A phenylalanine on one of the target's helices lay among three light-chain side chains of the starting antibody Fv, while the heavy chain covered nearby strands and a loop. The target was the B5 domain of the phenylalanine--tRNA ligase beta subunit from Anaplasma marginale. All structures and binding effects described here were computed, not measured.

Target sequence: SEGRVISFNPDSVGVIGSVEIEREEILRILTALGFDVNADKDRQWEVSVPSWRLADVRSSFDVVEEVLRMHGYDKVQE

Starting Fv: VH: EVQLVESGGGLIQPGGSLRLSCAASGFTFSSDTMSWVRQAPGKGLEWVSVIFYRGATNYADSVKGRFTISRDNSKNTLYLQMSSLRAEDTAVYYCARDYYGTFDYWGQGTMVTVSS VL: DIQMTQSPFTLSASVGDRVTITCRASQSVYNFLNWYQQKPGKAPKLLIYAASSLQSGVPSRFSGSESGTDFTLTISSLQPEDFATYYCQQNLYDPYTFGQGTKVEIK

Folding the sequences together gives this model.
Amino acid sequence: SEGRVISFNPDSVGVIGSVEIEREEILRILTALGFDVNADKDRQWEVSVPSWRLADVRSSFDVVEEVLRMHGYDKVQE
Amino acid sequence: EVQLVESGGGLIQPGGSLRLSCAASGFTFSSDTMSWVRQAPGKGLEWVSVIFYRGATNYADSVKGRFTISRDNSKNTLYLQMSSLRAEDTAVYYCARDYYGTFDYWGQGTMVTVSS
Amino acid sequence: DIQMTQSPFTLSASVGDRVTITCRASQSVYNFLNWYQQKPGKAPKLLIYAASSLQSGVPSRFSGSESGTDFTLTISSLQPEDFATYYCQQNLYDPYTFGQGTKVEIK
């Protein structure tokens, strides 16, 4: 198949974004954005990239950016 | 004790095919992501391919379409099927346990020489 | 691809010396930087992950630090068994990339 799976440590979101975010929220955000996430293993998630995102989501950094963008949007909402 | 033992290297002509094996012990192989990393003689290290514990794969651009990574969890064995080999594929090939792109355990390597 | 540039390429030092090896990433990799030791004829061995975290079983004379895109591996008191080539490697961007290596020679 032509899909892409990214090895993802959810703790990376806090490191890169300098934020505290619950793993459950990271999972919720990624699922809502269309990613298929296998979070069975504590720090070793598999993030399957949907076909329409293959051109722009290629690395764990891209996954972190998706979460941070959505997290920032949610925090702006009052 | 974690052990990774590669085999199957050798001398092969350009355009040829070769299958490398990596026997794993001392950890739950079926639950871990594994990678191949190579090192050309006198050169640095280059990541080649990864296979996730659930079977998804990815490849370096330089080998995509020519190499196939696979695993047999019942035999605790990782494989790299190499075809259309080129001189620039000459390297020691290491199998490694892949923890988020950190390679915490490595085998001893097996040498592949592609030469006329 | 992210280029990892190490310096120096070769370093000669005496037993007991403090040794510093640097690695520069072509763009920010945050703390997603590993250090490996490779002795002649042997596989690489993980020393440091996450820029500064010491892998289990690695002597405490090894340490890592970061400043922006510059990363440093320090050996506080060089031992005879530390003769080796050292590689940095980033694991944030696909493909994972390694530095070209720094060979440490015992004087």
């Amino acid at each position: 198949s032509e899909g892409r799976v990214i090895s993802f440590n959810p703790d990376s979101v806090g490191v890169i974004g300098s934020v505290e975010i619950e793993r459950e929220e990271i999972l919720r955000i990624l699922t809502a954005l269309g990613f298929d996430v296998n979070a069975d293993k504590d720090r070793q998630w598999e993030v399957s990239v949907p076909s329409w995102r293959l051109a722009d989501v290629r690395s764990s950094f891209d996954v972190v950016e998706e979460v941070l963008r959505m997290h920032g949007y949610d925090k702006v909402q009052e | 004790e974690v052990q990774l033992v590669e085999s199957g290297g050798g001398l092969i002509q350009p355009g040829g095919s070769l299958r490398l094996s990596c026997a794993a012990s001392g950890f739950t192989f079926s639950s871990d992501t594994m990678s191949w990393v190579r090192q050309a003689p006198g050169k640095g290290l280059e990541w080649v391919s990864v296979i996730f514990y659930r079977g998804a794969t990815n490849y370096a651009d330089s080998v995509k379409g020519r190499f196939t990574i696979s695993r047999d969890n019942s035999k605790n064995t990782l494989y790299l099927q190499m075809s259309s080999l080129r001189a620039e594929d000459t390297a020691v090939y290491y199998c490694a346990r892949d923890y988020y792109g950190t390679f915490d355990y490595w085998g001893q390597g097996t040498m592949v020489t592609v030469s006329s | 691809d992210i280029q990892m540039t190490q310096s120096p390429f070769t370093l000669s030092a005496s037993v007991g010396d403090r040794v510093t090896i640097t690695c520069r990433a072509s763009q920010s990799v945050y703390n997603f930087l590993n250090w490996y030791q490779q002795k002649p004829g042997k596989a690489p061995k993980l020393l440091i992950y996450a820029a500064s975290s010491l892998q289990s079983g690695v002597p405490s004379r090894f340490s890592g630090s970061e400043s922006g895109t510059d990363f440093t591996l320090t050996i506080s008191s060089l031992q005879p068994e530390d003769f080796a080539t050292y590689y940095c490697q980033q694991n944030l961007y696909d493909p994972y990339t390694f530095g070209q290596g720094t060979k440490v020679e015992i004087k």

The prefixes H: and L: mark heavy- and light-chain residues, numbered sequentially along each chain, and unprefixed residues belong to the target. Each variant was built from, and compared with, the best design so far, called the template.

The first variant put leucine in place of H:Tyr53 and serine in place of L:Tyr30. The heavy-chain tyrosine had hydrogen-bonded to Asn38 and rested against Lys41 and Glu46, while the other touched Ile16 and Phe61. Predicted binding was far weaker, and no reliable pose emerged. Losing a ring on each side of the interface may have removed too much contact surface.

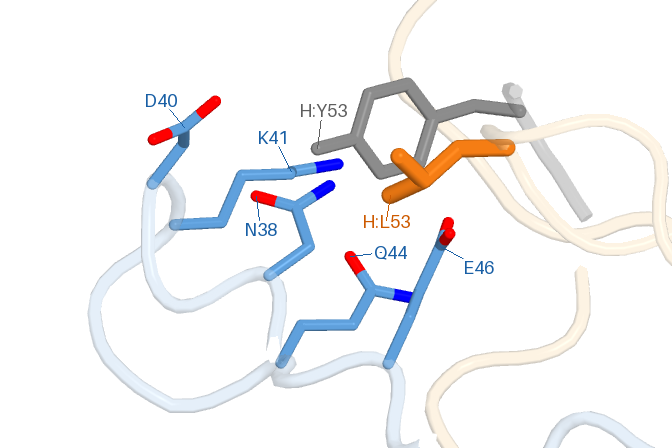
Leucine (orange) in place of H:Tyr53 (gray), overlaid on the template's pose, with target residues including Asn38, Lys41 and Glu46 in blue. Here and below, any dashes link polar atoms that lie close in one sampled model; only those that persist from model to model count as bonds in the text.

Next came glutamine in place of L:Leu92, which touched Ile16 and Phe61 and made a backbone hydrogen bond to Ser60, and threonine in place of L:Asp94, which lay against Ser59. The variant ranked far worse and could not be placed with confidence. A polar amide plausibly suited the two hydrophobic target side chains less well than leucine.

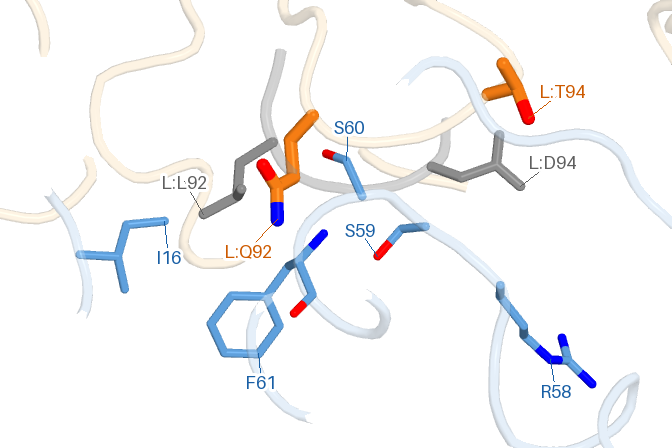
Glutamine in place of L:Leu92 and threonine in place of L:Asp94, with Ile16, Ser59, Ser60 and Phe61.

Valine in place of L:Phe32 was paired with glycine in place of L:Asn91. The ring had covered Ser12, Val15 and Ile16, whereas the asparagine only grazed Ser60. The pair was predicted to impair binding severely. Its contacts were uncertain, but valine may have been too short to span that helical surface.

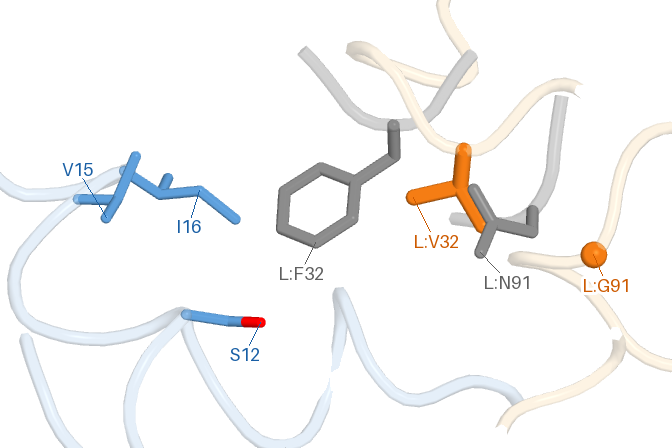
Valine in place of L:Phe32 and glycine in place of L:Asn91, with Ser12, Val15 and Ile16.

Another variant changed the same helix-facing ring, with threonine in place of L:Phe32, and added asparagine in place of H:Asp98, which brushed Gln44. It was a much poorer predicted binder, with no dependable pose. This again suggested that a small branched residue could not replace the ring, although neither variant tested that alone.

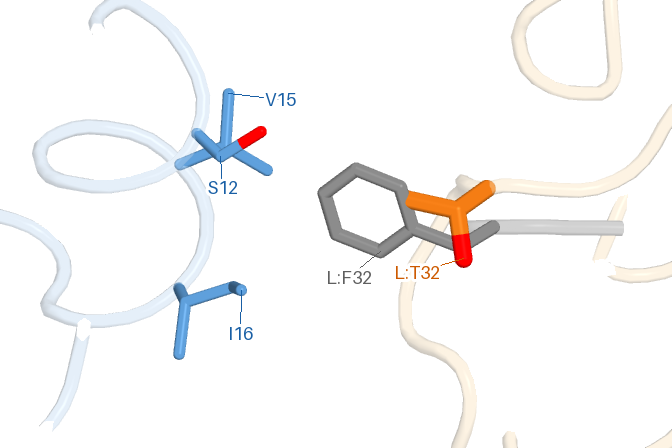
Threonine in place of L:Phe32, with Ser12, Val15 and Ile16.

Three swaps followed: threonine in place of H:Ser31, methionine in place of H:Phe52 and aspartate in place of L:Asn91. The serine had a backbone hydrogen bond to Lys41, the phenylalanine lay across Val5, Ile6, Ser7 and Glu46, and the asparagine skimmed Ser60. The variant underperformed badly in silico. Without a trustworthy pose, methionine's flexibility and the added charge were only possible causes.

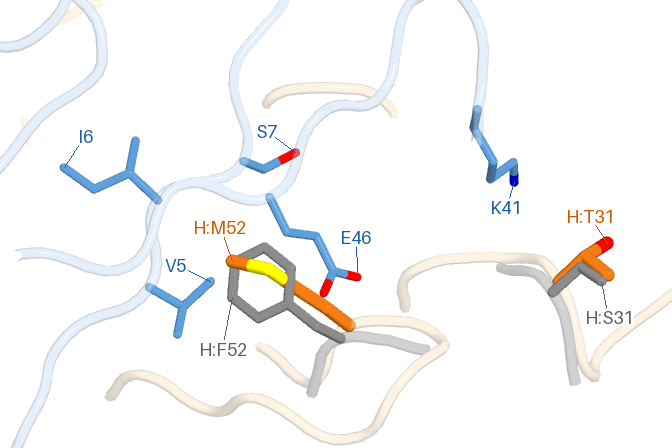
Methionine in place of H:Phe52 and threonine in place of H:Ser31, with Val5, Ser7, Lys41 and Glu46.

Serine in place of H:Phe52, over those same strands, came with phenylalanine in place of L:Tyr93, which leaned on Phe61. This design ranked far below the template, its position unresolved. Since the light chain lost only a hydroxyl, the loss of hydrophobic bulk at H:52 seemed the likelier cause.

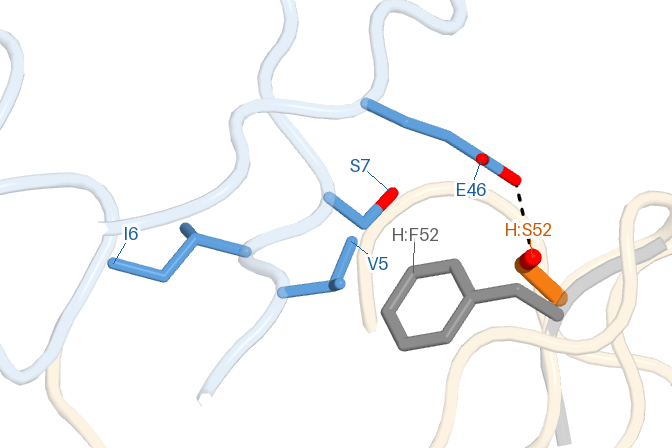
Serine in place of H:Phe52, with Val5, Ile6, Ser7 and Glu46.

The next variant carried arginine in place of H:Tyr53, isoleucine in place of L:Tyr30 and tryptophan in place of L:Asn31. The tyrosines' partners included Asn38 and Phe61, respectively, and the asparagine hardly reached Val15. It was predicted to bind far more weakly, and no contacts could be assigned. Arginine may have been repelled by Lys41, or the reshaped light-chain loop may have fitted poorly.

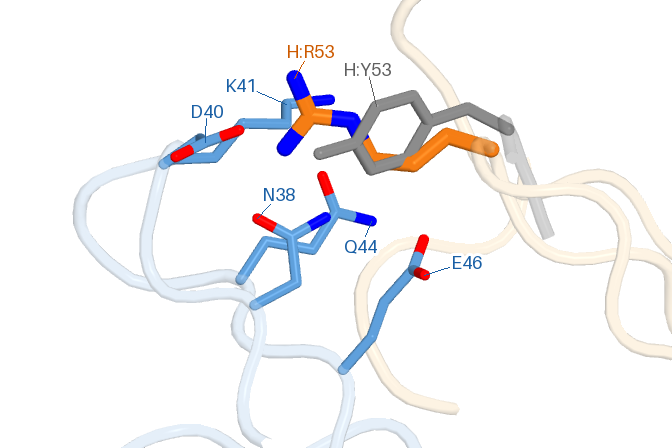
Arginine in place of H:Tyr53, overlaid on the template's pose, with Asn38, Asp40, Lys41 and Glu46.

Glutamate in place of H:Asp32, which formed a salt bridge with Lys41, was combined with isoleucine in place of H:Tyr53, the partner of Asn38, Lys41 and Glu46. The variant ranked better and became the template. Glutamate kept the salt bridge. Isoleucine gave up the Asn38 bond but still touched Lys41 and gained a backbone hydrogen bond to Glu46. Nearby, H:Tyr100 traded packing against Gln44 for a backbone hydrogen bond, and H:Arg54 lost its packing against Glu46. A compact side chain at H:53 perhaps let the backbone approach the strand, though neither swap was isolated.

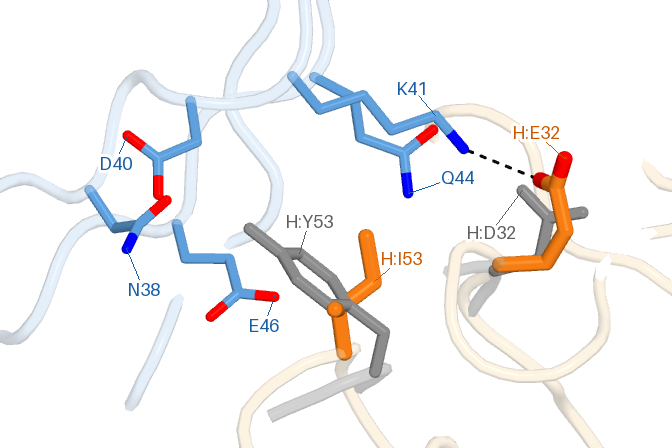
Isoleucine in place of H:Tyr53 and glutamate in place of H:Asp32, with Asn38, Lys41 and Glu46.

This template received tryptophan in place of H:Phe52 and leucine in place of H:Ile53, both partners of Glu46, plus serine in place of L:Pro95, which grazed Arg58. Predicted binding weakened sharply, leaving no credible pose. Tryptophan may have crowded the strands, leucine branches differently from isoleucine, and removing proline could have loosened its loop.

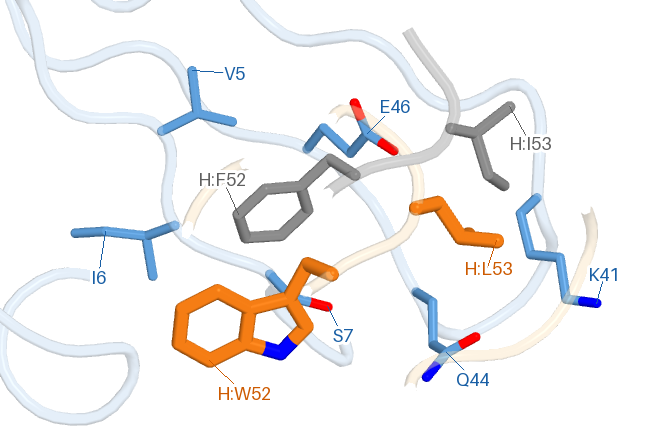
Tryptophan in place of H:Phe52 and leucine in place of H:Ile53, with Val5, Ser7, Lys41 and Glu46.

Isoleucine in place of H:Tyr99, which rested on Gln44, accompanied asparagine in place of L:Asp94, which in this template formed a salt bridge with Arg58. The variant outperformed the template in silico, and both swaps were carried forward. Isoleucine only brushed Lys41 and Gln44, asparagine made a backbone hydrogen bond to Ser59, and H:Tyr100 exchanged its backbone bond to Gln44 for packing again. With a salt bridge lost, the contacts did not readily explain the gain.

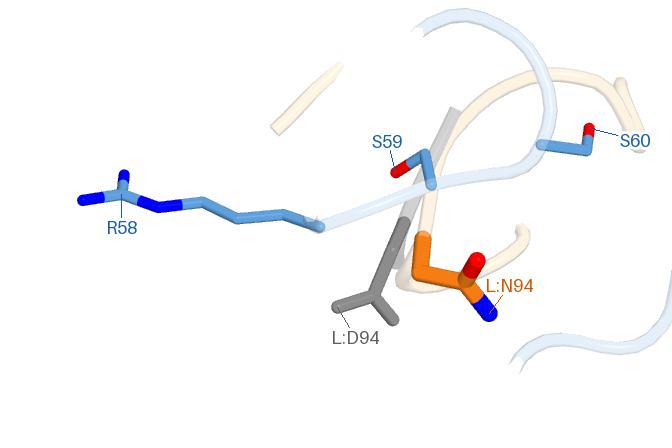
Asparagine in place of L:Asp94, with Arg58, Ser59 and Ser60.

Then came serine in place of H:Thr33, a marginal contact of Gln44 and Glu46, and threonine in place of L:Tyr93, which lay against Phe61. The result ranked far worse and lacked a settled pose. Threonine probably could not offer Phe61 the broad face of an aromatic ring.

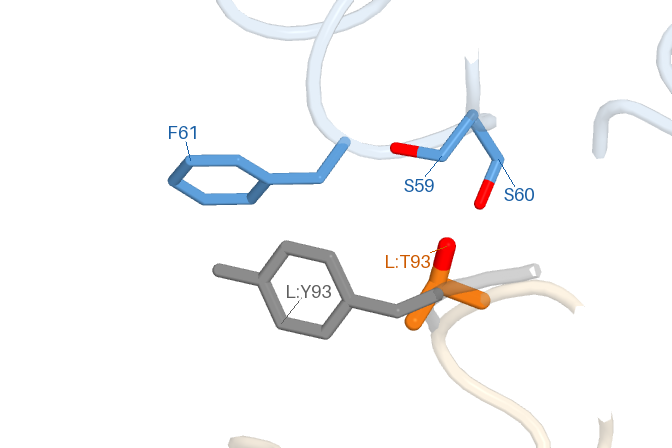
Threonine in place of L:Tyr93, with Ser59, Ser60 and Phe61.

Two starting residues returned, with tyrosine in place of H:Ile53 and aspartate in place of L:Asn94. The outgoing residues had made backbone hydrogen bonds to Glu46 and Ser59, respectively. The variant was predicted to bind more weakly. Tyrosine recovered its original contacts, aspartate lay against Ser59, H:Arg54 packed against Glu46 again, and L:Leu92 gained a backbone bond to Phe61. Both outgoing backbone bonds disappeared, however, and may have mattered more than the added contacts.

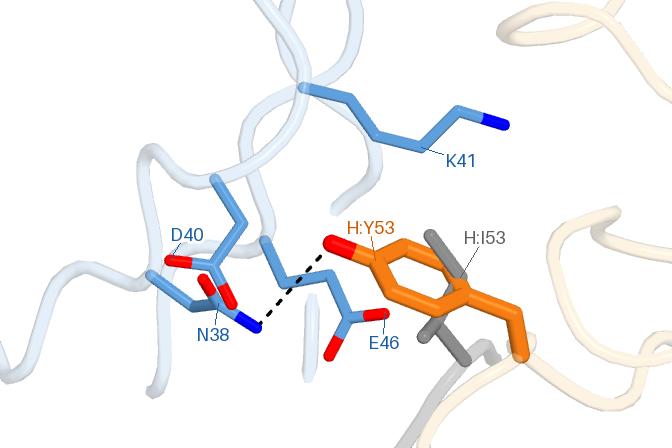
Tyrosine in place of H:Ile53, with Asn38, Asp40, Lys41 and Glu46.

Serine in place of H:Tyr100 was tried with tryptophan in place of the strand-covering H:Phe52 and leucine in place of the lightly engaged H:Ile99. The tyrosine had touched Ser7, Asn9 and Gln44, hydrogen-bonding to Asn9. This was a far poorer predicted binder, with no reliable placement. Serine presumably lacked tyrosine's reach, although tryptophan was again a suspect.

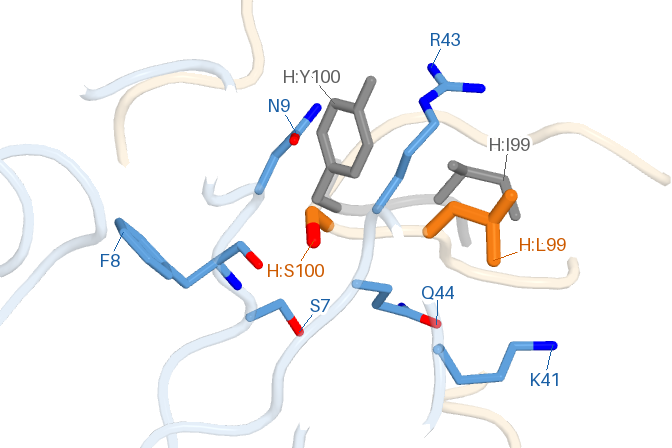
Serine in place of H:Tyr100 and leucine in place of H:Ile99, with Ser7, Asn9, Lys41 and Gln44.

Glycine in place of H:Tyr100 removed that same side chain, now alongside tryptophan in place of L:Leu92, which met Ile16 and Phe61, and asparagine in place of L:Tyr96, which skimmed Ser7. The swaps were predicted to impair binding greatly. The pose was uncertain, but a gap at H:100 and crowding at L:92 were both plausible.

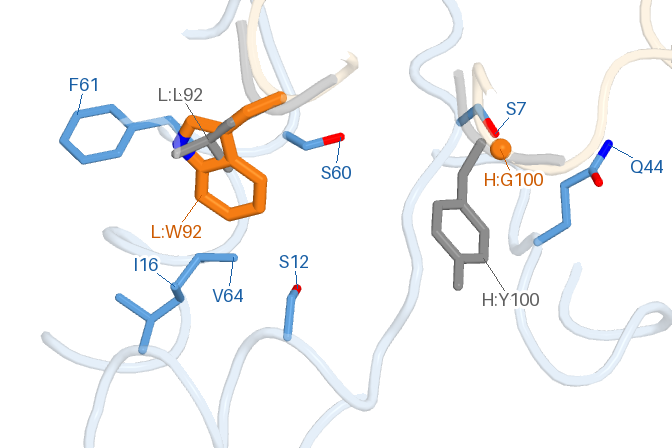
Tryptophan in place of L:Leu92 and glycine in place of H:Tyr100, with Ser7, Ile16, Gln44 and Phe61.

Methionine in place of H:Phe52, over the Val5 strand, reappeared with glutamate in place of L:Leu92, beside Ile16 and Phe61. The variant ranked much worse and gave no clear pose. Burying a carboxylate against hydrophobic residues would likely have cost it water without supplying a partner charge.

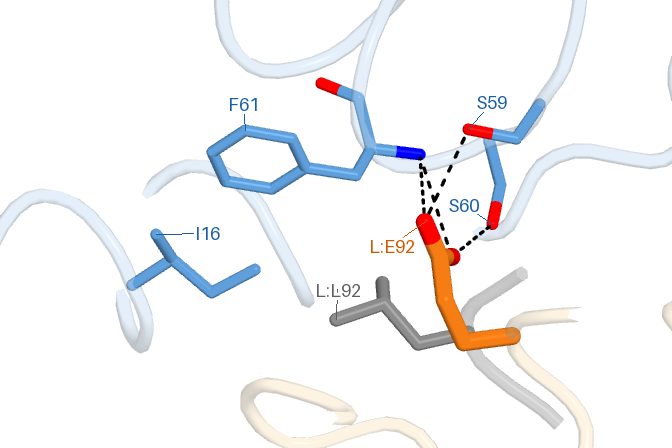
Glutamate in place of L:Leu92, with Ile16, Ser60 and Phe61.

Leucine in place of H:Ser31 and threonine in place of L:Asn94 altered residues with backbone hydrogen bonds to Lys41 and Ser59, respectively. The pair underperformed heavily in silico, and its contacts remained undefined. Side chains influence loop shape, so either swap might have disturbed even a backbone bond.

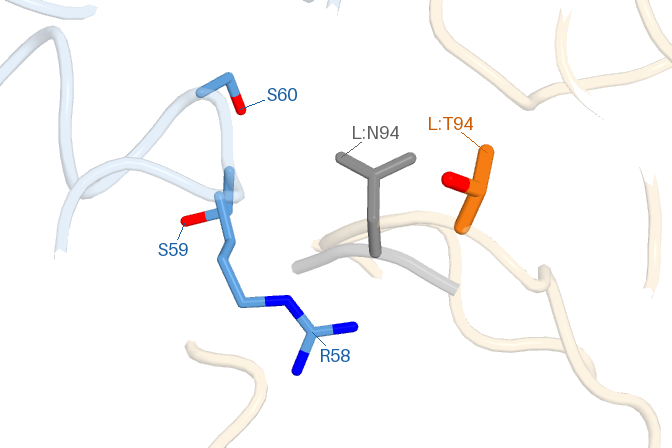
Threonine in place of L:Asn94, with Arg58, Ser59 and Ser60.

Another variant combined alanine in place of H:Thr33, leucine in place of H:Phe52 and tyrosine in place of H:Ile99. The phenylalanine had covered Val5, Ile6, Ser7 and Glu46, while the others made glancing contacts around Gln44. It was predicted to bind more tightly and became the template. Leucine retained Val5 and Glu46, alanine grazed Gln44, and both H:Tyr99 and H:Ile53 settled against Gln44. H:Arg54 gained packing against Glu46, and H:Tyr100 against Phe8. The bonds from H:Ser31 and H:Glu32 to Lys41 were lost, as was that from H:Tyr100 to Asn9. Closer packing may have outweighed those losses, but no single swap could be credited.

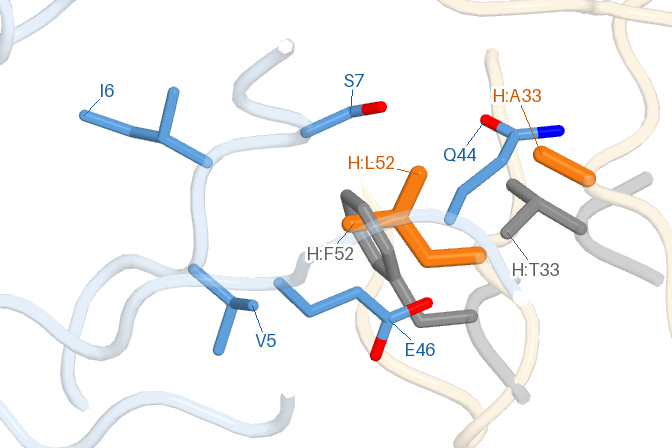
Leucine in place of H:Phe52 and alanine in place of H:Thr33, with Val5, Gln44 and Glu46.

Glutamate in place of L:Tyr93, the neighbor of Phe61, was then paired with aspartate in place of L:Asn94, which now held Ser59 through packing and through backbone and side-chain hydrogen bonds. The variant ranked worse. Glutamate scarcely reached Ser59 and Phe61, aspartate made no lasting contact, and L:Leu92 lost Ile16. H:Ile53 gained packing against Glu46, while H:Arg54 exchanged a salt bridge with Asp40 for a hydrogen bond to Ser48. The adjacent acids probably favored water over this largely uncharged patch.

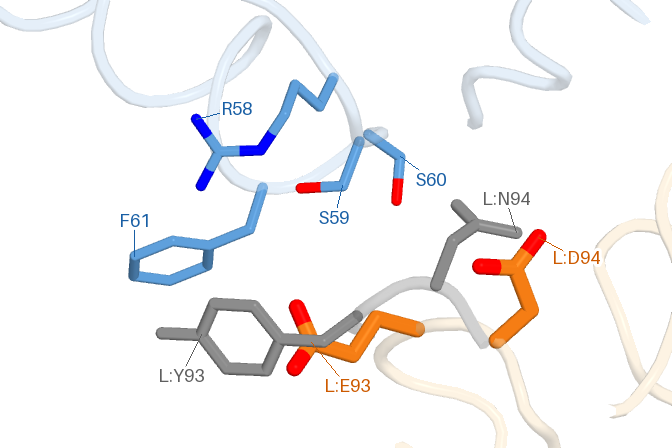
Aspartate in place of L:Asn94 and glutamate in place of L:Tyr93, with Arg58, Ser59 and Phe61.

The best design overall was therefore the template carrying H:Glu32, H:Ala33, H:Leu52, H:Ile53 and L:Asn94, with H:Tyr99 restored. It ranked far better than the start and had a confidently predicted interface.

Final Fv: VH: EVQLVESGGGLIQPGGSLRLSCAASGFTFSSEAMSWVRQAPGKGLEWVSVILIRGATNYADSVKGRFTISRDNSKNTLYLQMSSLRAEDTAVYYCARDYYGTFDYWGQGTMVTVSS VL: DIQMTQSPFTLSASVGDRVTITCRASQSVYNFLNWYQQKPGKAPKLLIYAASSLQSGVPSRFSGSESGTDFTLTISSLQPEDFATYYCQQNLYNPYTFGQGTKVEIK

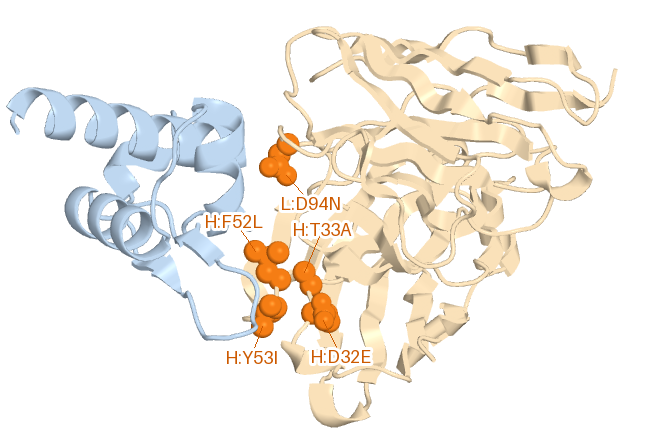
The final complex, with the target pale blue, the binder pale orange and side chains that differ from the start as orange spheres.

For this target, the predictions favored hydrophobic cover over the helical patch of Val15, Ile16 and Phe61, supplied by aromatic rings at L:30, L:32 and L:93 and leucine at L:92. Beside it, they favored neutral asparagine at L:94, hydrogen-bonded to Ser59. Over the strands they preferred medium-sized aliphatic residues, leucine at H:52 and isoleucine at H:53, with a backbone bond to Glu46. Tyrosines at H:99 and H:100 met Gln44, and the latter also covered Ser7 through Asn9. H:Arg54, never varied, paired with Asp40 and Glu46 despite lying near Arg43.

Because swaps always came in groups, these preferences remained inferences. Within that limit, the predictions argued against shrinking the light-chain rings or H:Tyr100, against polar or oversized residues at L:92, against acids at L:92 through L:94, and against serine, methionine or tryptophan at H:52.